# Reshaping an antibody against a BrnT family toxin

The surface we are looking at is a stretch of strands and neighbouring loops, where hydrophobic and aromatic side chains lie beside an arginine and a glutamine. It belongs to a BrnT family toxin from Candidatus Roizmanbacteria, and an antibody Fv covers it with both its heavy and light chains.

Here is the target, possibly one domain of the full protein: MKRLIWDDINREHIKKHGVRVKEVNEAYLNKKLVSLSYLRRIKILGTTNKGRLLAIIISQNYCVVTARDMSRKERTKYYEKFKTD

And here is the starting antibody: VH: DVQLQESGPSLVKPSQTLSLTCSVTGDLSPFSVWSWIRKFPGNRLEYMGYVLTVISQGYNPSLKSRISITRDTSKNQYYLDLNSVTTEDTATYYCANENNGYWGQGTLVTVSA VL: DIVLTQSPATLSVTPGNSVSLSCRASQSIKNGLHWYQQKSHESPRLLIKAASQLVSGIPSRFSGSGSGTDFTLSINSVETEDFGMYFCQQYKGEPLTFGGGTKLEIK

The predicted pose of the binder on its target:
Amino acid sequence: MKRLIWDDINREHIKKHGVRVKEVNEAYLNKKLVSLSYLRRIKILGTTNKGRLLAIIISQNYCVVTARDMSRKERTKYYEKFKTD
Amino acid sequence: DVQLQESGPSLVKPSQTLSLTCSVTGDLSPFSVWSWIRKFPGNRLEYMGYVLTVISQGYNPSLKSRISITRDTSKNQYYLDLNSVTTEDTATYYCANENNGYWGQGTLVTVSA
Amino acid sequence: DIVLTQSPATLSVTPGNSVSLSCRASQSIKNGLHWYQQKSHESPRLLIKAASQLVSGIPSRFSGSGSGTDFTLSINSVETEDFGMYFCQQYKGEPLTFGGGTKLEIK
């Protein structure tokens, strides 16, 4: 699986949401839902190793755009897919 | 490089299901977006929908009751099924990789009694 | 749906001259627009992403400009291989939509 692309800009941007690079990389590697989102970016709904539920937005070229906690609708969708695990 | 080729019947009768295959070769991303687009007589283009290499798809609302886009990752194949076709579905059908903007050659499908 | 209106429908040009092709959106799409070229009996080719970003491998005589509702594809010093159809496509709103095309032909 290709690695996410990090630079100083996106590292600083996710700090505004209280999200760390380590958490994003964990959620990216764990069980996840993937869909297209606004402006045809890739939205990844995943969980960190400690169970934090993240929404990660990347470009189609793997550059991280932003990362934040899942919304209520996103959590519902995520649990519907993986509730038996 | 990614290469795409559409295949399927060139003639379909009204009320039948139009079924097309997109065969893909080359370096594939797990986040590749595979789209179906059709071109009507008169050069009008319509985006039909997509599937991601991982389990997700989306459809143009105008087609949502009739369309299915699926995949077989073991064969690197992506499929379009369009139910209950009419002569208004006559078009050239393309599959495309949205990530790099590459389209297949297109296949003309004529819907005729 | 977001309607894209391309003008003119047909544009005749002598090779060596420069041209501009217009695409107008029915509502703001910011920079969410692609330009495609399609020659006779060929598949479409992506020229410009995000209104102004030239795709790798596309000649520098192609350029894109505009944002919001008014967009322009410019071809500086048209060459004989440039004749064909040009389409704009928006990706700001769902469903994705295309313009009706401009045919670029030899004068």
């Amino acid at each position: 699986m290709k690695r996410l692309i990090w630079d100083d800009i996106n590292r600083e941007h996710i700090k505004k949401h209280g999200v760390r690079v380590k958490e994003v990389n964990e959620a990216y590697l764990n069980k996840k839902l993937v869909s297209l989102s606004y402006l045809r970016r890739i939205k990844i709904l995943g969980t960190t190793n400690k169970g934090r539920l993240l929404a990660i937005i990347i470009s189609q070229n793997y550059c991280v755009v932003t990362a934040r906690d899942m919304s209520r609708k996103e959590r519902t969708k995520y649990y519907e897919k993986f509730k038996t695990d | 490089d990614v290469q795409l080729q559409e295949s399927g019947p060139s003639l379909v009768k009204p009320s039948q299901t139009l079924s097309l295959t997109c065969s893909v070769t080359g370096d594939l991303s797990p986040f590749s977006v595979w789209s179906w687009i059709r071109k009507f007589p008169g050069n009008r283009l319509e985006y039909m929908g997509y599937v991601l290499t991982v389990i997700s798809q989306g459809y143009n609302p105008s087609l949502k009751s009739r369309i299915s886009i699926t995949r077989d990752t073991s064969k690197n194949q992506y499929y379009l099924d369009l139910n209950s076709v009419t002569t208004e579905d006559t078009a050239t059908y393309y599959c495309a990789n949205e990530n790099n903007g590459y389209w297949g050659q297109g296949t003309l499908v004529t819907v005729s009694a | 749906d977001i309607v894209l209106t391309q003008s003119p429908a047909t544009l005749s040009v002598t090779p060596g001259n420069s041209v501009s092709l217009s695409c107008r959106a029915s509502q703001s799409i910011k920079n969410g627009l692609h330009w495609y070229q399609q020659k006779s009996h060929e598949s479409p080719r992506l020229l410009i992403k995000a209104a102004s970003q030239l795709v790798s491998g596309i000649p520098s005589r192609f350029s894109g400009s505009g944002s919001g509702t008014d967009f322009t594809l410019s071809i500086n010093s048209v060459e004989t291989e440039d004749f064909g159809m040009y389409f704009c496509q928006q990706y700001k709103g769902e469903p994705l939509t295309f313009g009706g095309g401009t045919k670029l032909e030899i004068k």

Numbering runs sequentially along each chain, and antibody residues are marked heavy or light. Every structure and outcome is a computed prediction, untested by experiment. We compare each variant with the best design so far, the incumbent.

## Heavy Tyr50Leu

We begin with heavy Tyr50Leu, and the predicted verdict on binding is strongly unfavorable. The tyrosine, in CDR-H2, rests against target Leu36. With leucine, no reliable complex emerges, so we can only infer that a shorter, branched side chain cannot stand in for the broad ring.

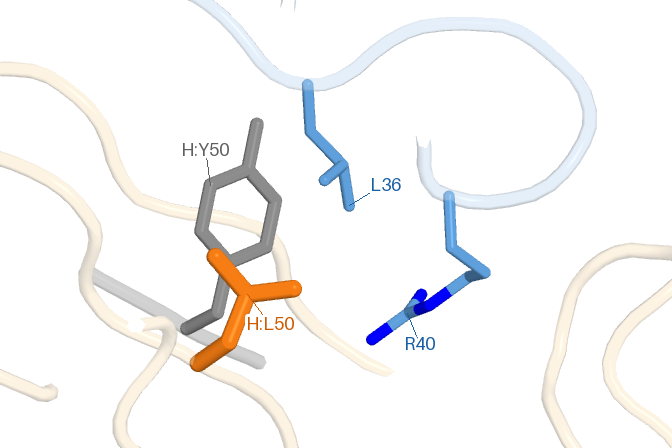
Heavy Tyr50Leu beside target Leu36 and Arg40, with the old side chain gray, the new one orange and target residues blue. Here and below, any dashes link polar atoms that lie close in one sampled model; a bond that most other predictions lack is treated as absent in the text.

## Heavy Glu98Ser

With heavy Glu98Ser, the complex is predicted to form less readily. This CDR-H3 glutamate makes a salt bridge with target Arg40 and a hydrogen bond to target Gln60. Serine, short and uncharged, only grazes them, and heavy Asn99 also stops packing against that glutamine. Charge and reach both seem to matter.

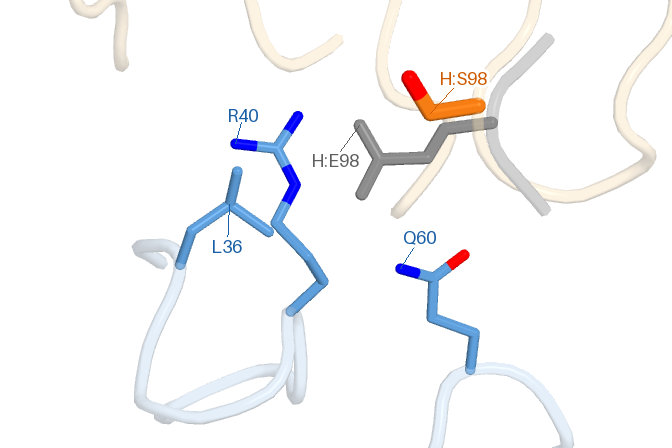
Heavy Glu98Ser with target Leu36, Arg40 and Gln60.

## Heavy Phe31Val

According to the model, heavy Phe31Val likely enhances binding. The CDR-H1 phenylalanine lies against target Tyr28, Val34, Ile42, Ile58 and Tyr62. Valine keeps to this hydrophobic patch, trading Ile58 for Ile44, so perhaps a compact group settles in more easily.

Elsewhere, heavy Pro30 gains packing on target Met1 and heavy Glu98 on target Gln60. Heavy Val54 leaves target Val34, and heavy Asn99 loses a hydrogen bond to target Gln60. This variant becomes the incumbent.

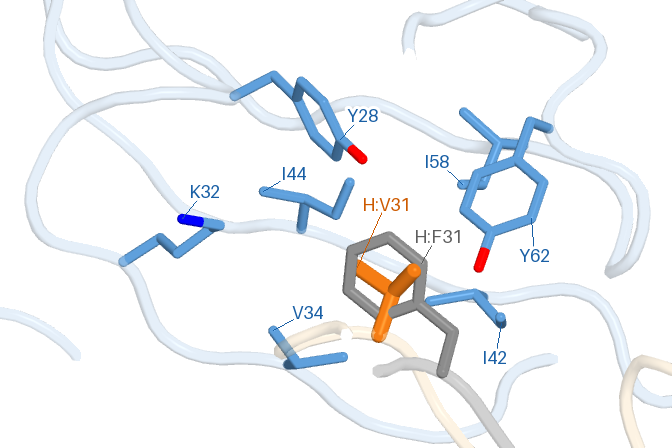
Heavy Phe31Val among target Tyr28, Lys32, Val34, Ile42, Ile44, Ile58 and Tyr62.

## Heavy Pro30Val and light Leu96Asp

The variant combining heavy Pro30Val and light Leu96Asp is predicted to bind far worse. The proline touches target Met1 and Lys32, while the CDR-L3 leucine lies against target Arg40. An aspartate beside an arginine sounds attractive, but the model cannot place this antibody with confidence. We cannot tell which replacement is responsible.

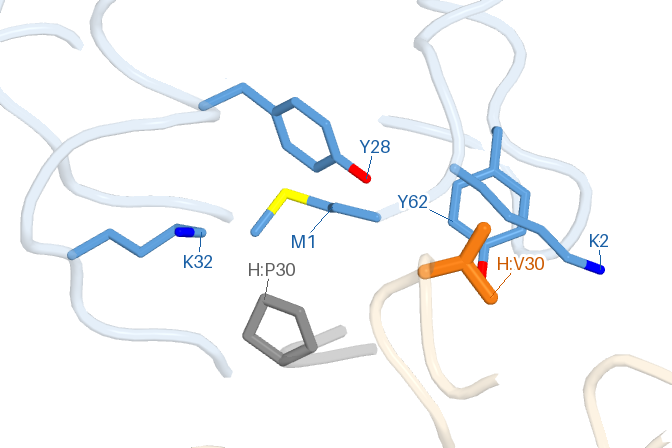
Heavy Pro30Val laid onto the earlier design's pose, near target Met1, Lys2, Tyr28, Lys32 and Tyr62.

## Light Leu96Phe

Now take light Leu96Phe alone: the predicted hold on the target is much looser. Where leucine sat against target Arg40, phenylalanine yields no dependable arrangement. Rings can stack on arginine, but this one may be too bulky for the space.

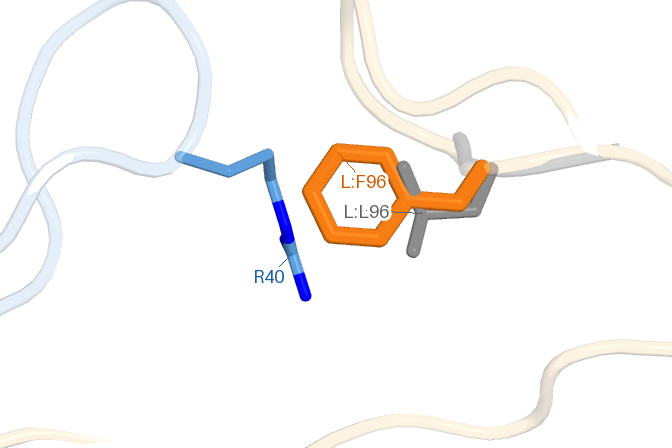
Light Leu96Phe laid onto the earlier design's pose, beside target Arg40.

## Light Leu96Ile

For light Leu96Ile, the computed call on binding is neutral. Isoleucine rests on target Arg40 as leucine does. Taken together, these variants suggest that the position suits an aliphatic side chain of about this size. The incumbent keeps leucine.

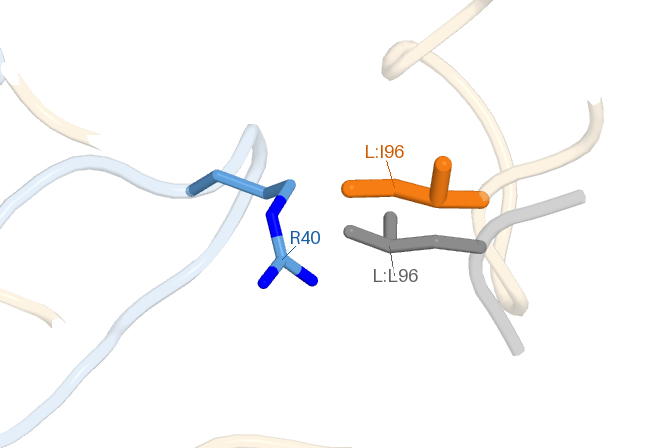
Light Leu96Ile against target Arg40.

## Light Lys92Tyr

If we make light Lys92Tyr, the complex is expected to form about as readily. Both side chains lean on target Leu39, so this CDR-L3 contact apparently needs some nonpolar surface more than a positive charge. Lysine stays.

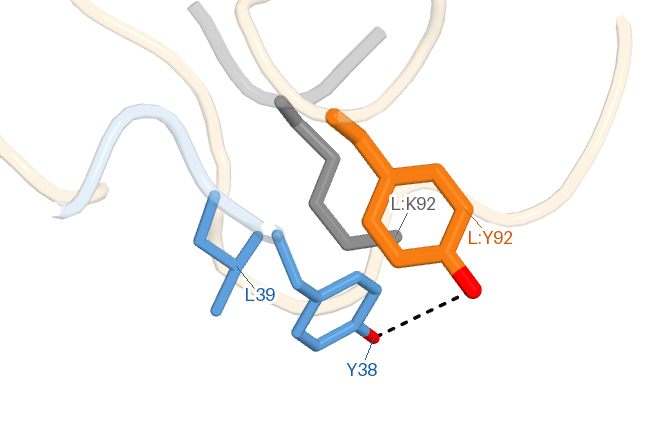
Light Lys92Tyr near target Tyr38 and Leu39.

## Heavy Ile55Gly and light Tyr91Phe

The model says that heavy Ile55Gly with light Tyr91Phe likely strengthens binding. In CDR-H2, isoleucine touches target Leu33 and Lys81, whereas glycine makes no lasting contact. In CDR-L3, the ring sheds its hydroxyl and stays against target Arg40. Heavy Val33 also loses touch with target Leu36.

These contacts do not explain the gain, and neither replacement can take the credit alone. Both enter the incumbent.

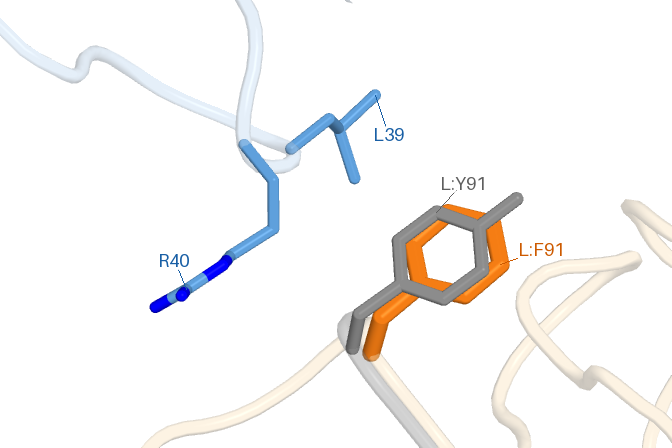
Light Tyr91Phe beside target Leu39 and Arg40.

## Heavy Glu98Leu

The heavy Glu98Leu variant binds far worse in the prediction. Leucine can neither pair with target Arg40 nor hydrogen-bond to target Gln60, and it finds no steady partner. Heavy Tyr47 loses its own hydrogen bond to that arginine. Heavy Pro30 and Val31 slip off target Met1 and Ile44, respectively, although heavy Ser56 gains contact with target Ser35. As with serine, the missing carboxylate is the likely cause.

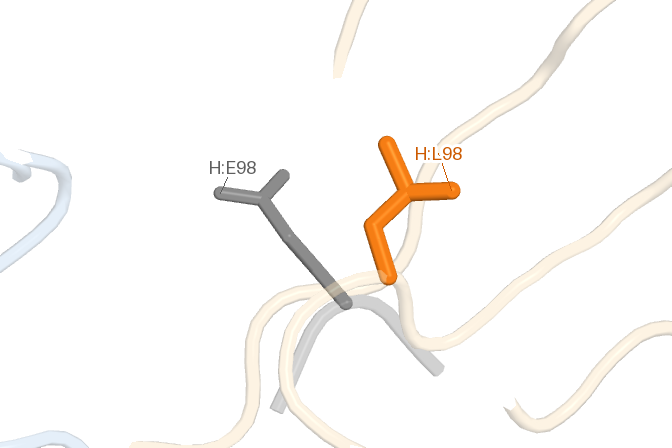
Heavy Glu98Leu, with the old binder laid onto the new pose and no target residue close enough to draw.

## Heavy Pro30Tyr

Our next replacement is heavy Pro30Tyr, and the modelled grip is tighter. Tyrosine keeps proline's contacts with target Met1 and Lys32, and the backbones of heavy Tyr30 and Val31 now both hydrogen-bond to target Tyr62. Heavy Val33 regains target Leu36 and heavy Ser56 meets target Ser35, while heavy Val31 leaves target Ile44.

Removing proline's ring may free the loop to make those bonds. The earlier valine came with a second replacement, so we cannot say whether tyrosine itself is needed. This is the new incumbent.

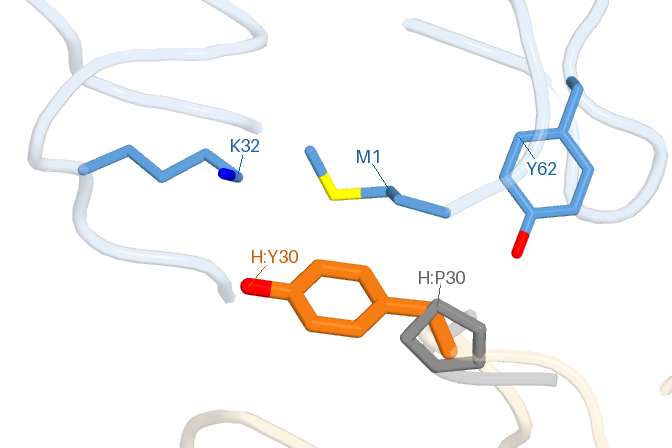
Heavy Pro30Tyr with target Met1, Lys32 and Tyr62, the old binder laid onto the new pose.

## Heavy Ser29Ile

When heavy Ser29Ile is evaluated for binding, the prediction is unfavorable. This CDR-H1 serine touches and hydrogen-bonds to target Tyr62. Isoleucine has no hydroxyl and makes no persistent contact, and the backbone bond from heavy Tyr30 goes too. A small polar residue may help seat the loop.

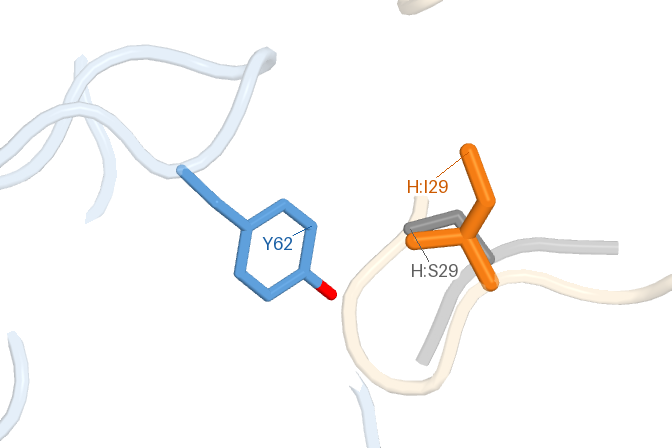
Heavy Ser29Ile near target Tyr62.

## Heavy Ser29Ile and heavy Val33Ile

With heavy Ser29Ile and heavy Val33Ile together, the complex is expected to form much less readily. Heavy Ile29 touches target Tyr62 without a hydrogen bond, and heavy Tyr30 again loses its backbone bond. Heavy Ile33, also in CDR-H1, reaches beyond target Leu36 to Gln60, which loses its hydrogen bond from heavy Glu98. Heavy Leu52 picks up target Leu36, while heavy Ser56 leaves target Ser35. The drop exceeds that for Ser29Ile alone, suggesting that Val33Ile adds a cost.

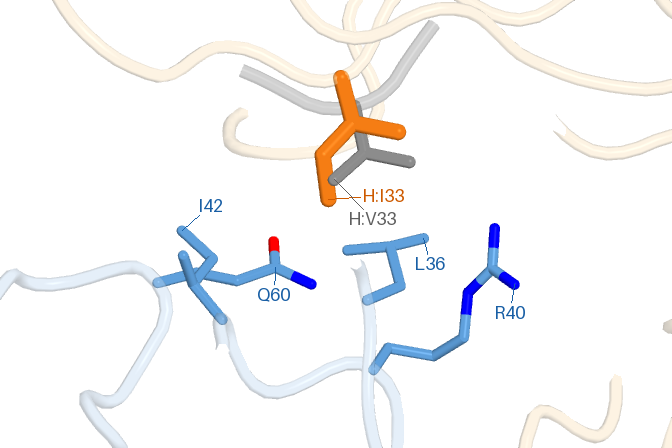
Heavy Val33Ile with target Leu36, Arg40, Ile42 and Gln60.

## Heavy Asn99Pro

Going by the model, heavy Asn99Pro likely diminishes binding sharply. The CDR-H3 asparagine and target Gln60 exchange hydrogen bonds involving both backbones. Proline merely touches the glutamine, and it lacks both a backbone NH and a side-chain amide, which plausibly explains the loss. Heavy Val33 and Ser56 also lose their target contacts.

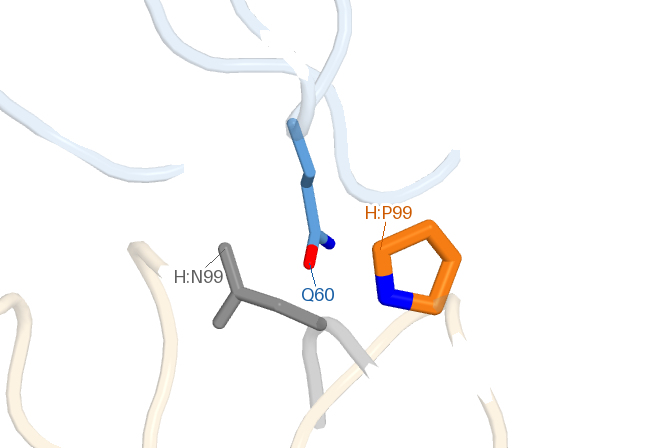
Heavy Asn99Pro beside target Gln60.

## Heavy Ser29Arg

The heavy Ser29Arg variant is predicted to bind much more weakly. Serine was bonded to target Tyr62, but with arginine the model finds no convincing placement. Both larger residues tried here fare worse, so I infer that small size matters.

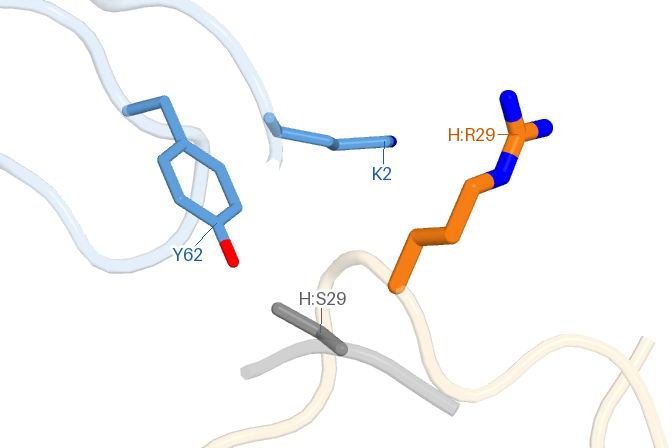
Heavy Ser29Arg laid onto the earlier design's pose, near target Lys2 and Tyr62.

## Heavy Val33Ile

Consider heavy Val33Ile by itself: the computed hold is far looser. Isoleucine keeps valine's contact with target Leu36 and again reaches target Gln60. Both heavy Glu98 and heavy Asn99 lose their hydrogen bonds to that glutamine. Notice how little it takes: one extra carbon seems to crowd a polar network.

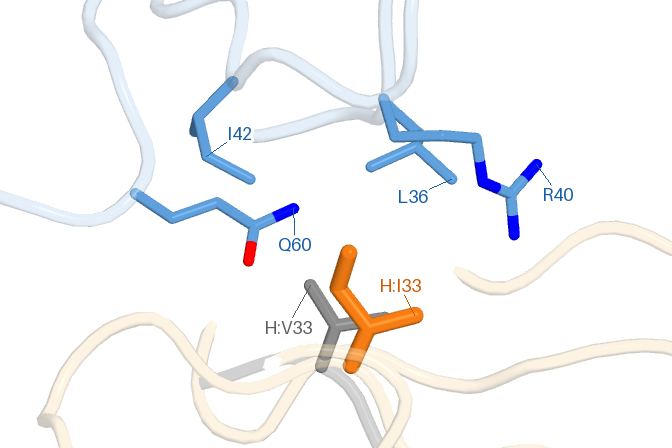
Heavy Val33Ile among target Leu36, Arg40, Ile42 and Gln60.

## Heavy Leu52Phe

For heavy Leu52Phe, the modelled effect on binding is strongly unfavorable. The CDR-H2 leucine covers target Val34 and Ser35. Phenylalanine extends to target Leu36 and Ile42 as well, but the antibody shifts. Heavy Ser29 and light Lys92 gain backbone hydrogen bonds to target Lys2 and Leu39, respectively, while heavy Tyr30 loses target Met1, Lys32 and Tyr62. The ring apparently wins local contact by unseating CDR-H1.

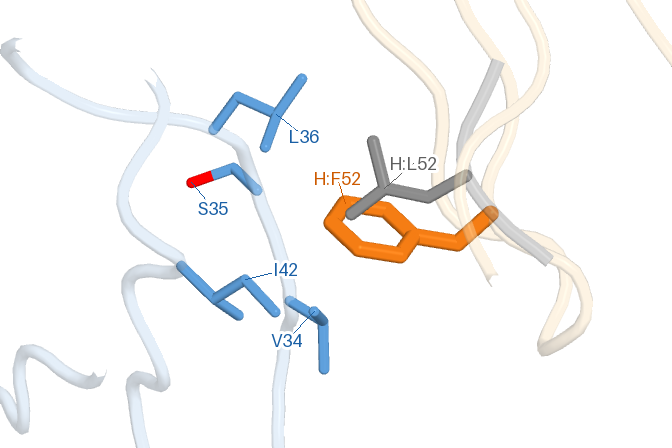
Heavy Leu52Phe against target Val34, Ser35, Leu36 and Ile42.

## Heavy Gly55Ala

Given heavy Gly55Ala, the complex is predicted to form far less readily. Glycine only brushes target Val34, yet alanine leaves no trustworthy complex. The loop may now favor a backbone shape suited to glycine. But earlier incumbents accommodated isoleucine here, so bulk alone is a poor explanation, and the contacts offer no better one.

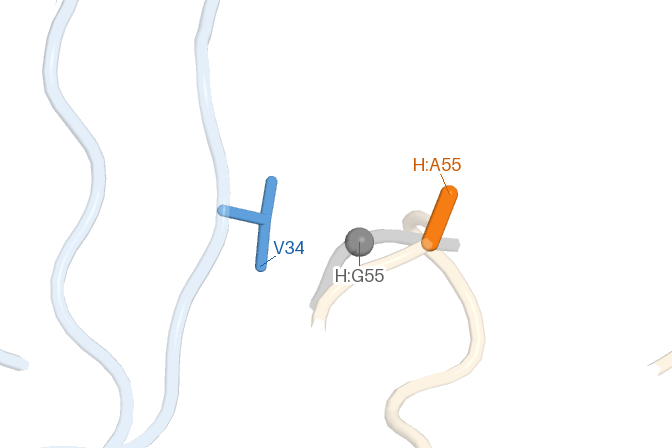
Heavy Gly55Ala laid onto the earlier design's pose, near target Val34.

## What this target wants

The best design carries heavy Pro30Tyr, Phe31Val and Ile55Gly with light Tyr91Phe. It is predicted to bind far better than the starting antibody, through a confidently modelled interface.

Here is its sequence: VH: DVQLQESGPSLVKPSQTLSLTCSVTGDLSYVSVWSWIRKFPGNRLEYMGYVLTVGSQGYNPSLKSRISITRDTSKNQYYLDLNSVTTEDTATYYCANENNGYWGQGTLVTVSA VL: DIVLTQSPATLSVTPGNSVSLSCRASQSIKNGLHWYQQKSHESPRLLIKAASQLVSGIPSRFSGSGSGTDFTLSINSVETEDFGMYFCQQFKGEPLTFGGGTKLEIK

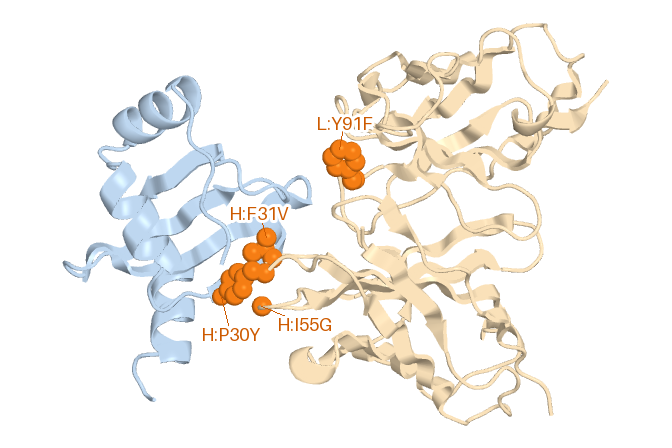
The whole final complex, with the target pale blue, the binder pale orange and side chains that differ from the start as orange spheres.

Around target Arg40, the predictions favor both charge and packing: salt bridges from heavy Glu98 and light Glu94, a hydrogen bond from heavy Tyr47, the ring of light Phe91, and leucine or isoleucine at light 96. At target Gln60, they favor hydrogen bonds from heavy Glu98 and Asn99. At target Tyr62, they favor a small polar heavy Ser29 and backbone bonds from heavy Tyr30 and the compact Val31.

Along the target strand from Val34 to Leu36, the preferred cover is heavy Val33, aromatic Tyr50 and Leu52, with glycine at heavy 55 and a backbone bond from heavy Ser56. Light 92 accepts lysine or tyrosine.

The predictions argue against removing the charge at heavy 98, the ring at heavy 50 or the hydrogen bonds at heavy 99. They also disfavor added bulk at heavy 29, 33 and 52 or light 96. On this surface, extra contact seems a poor trade when it displaces hydrogen bonds.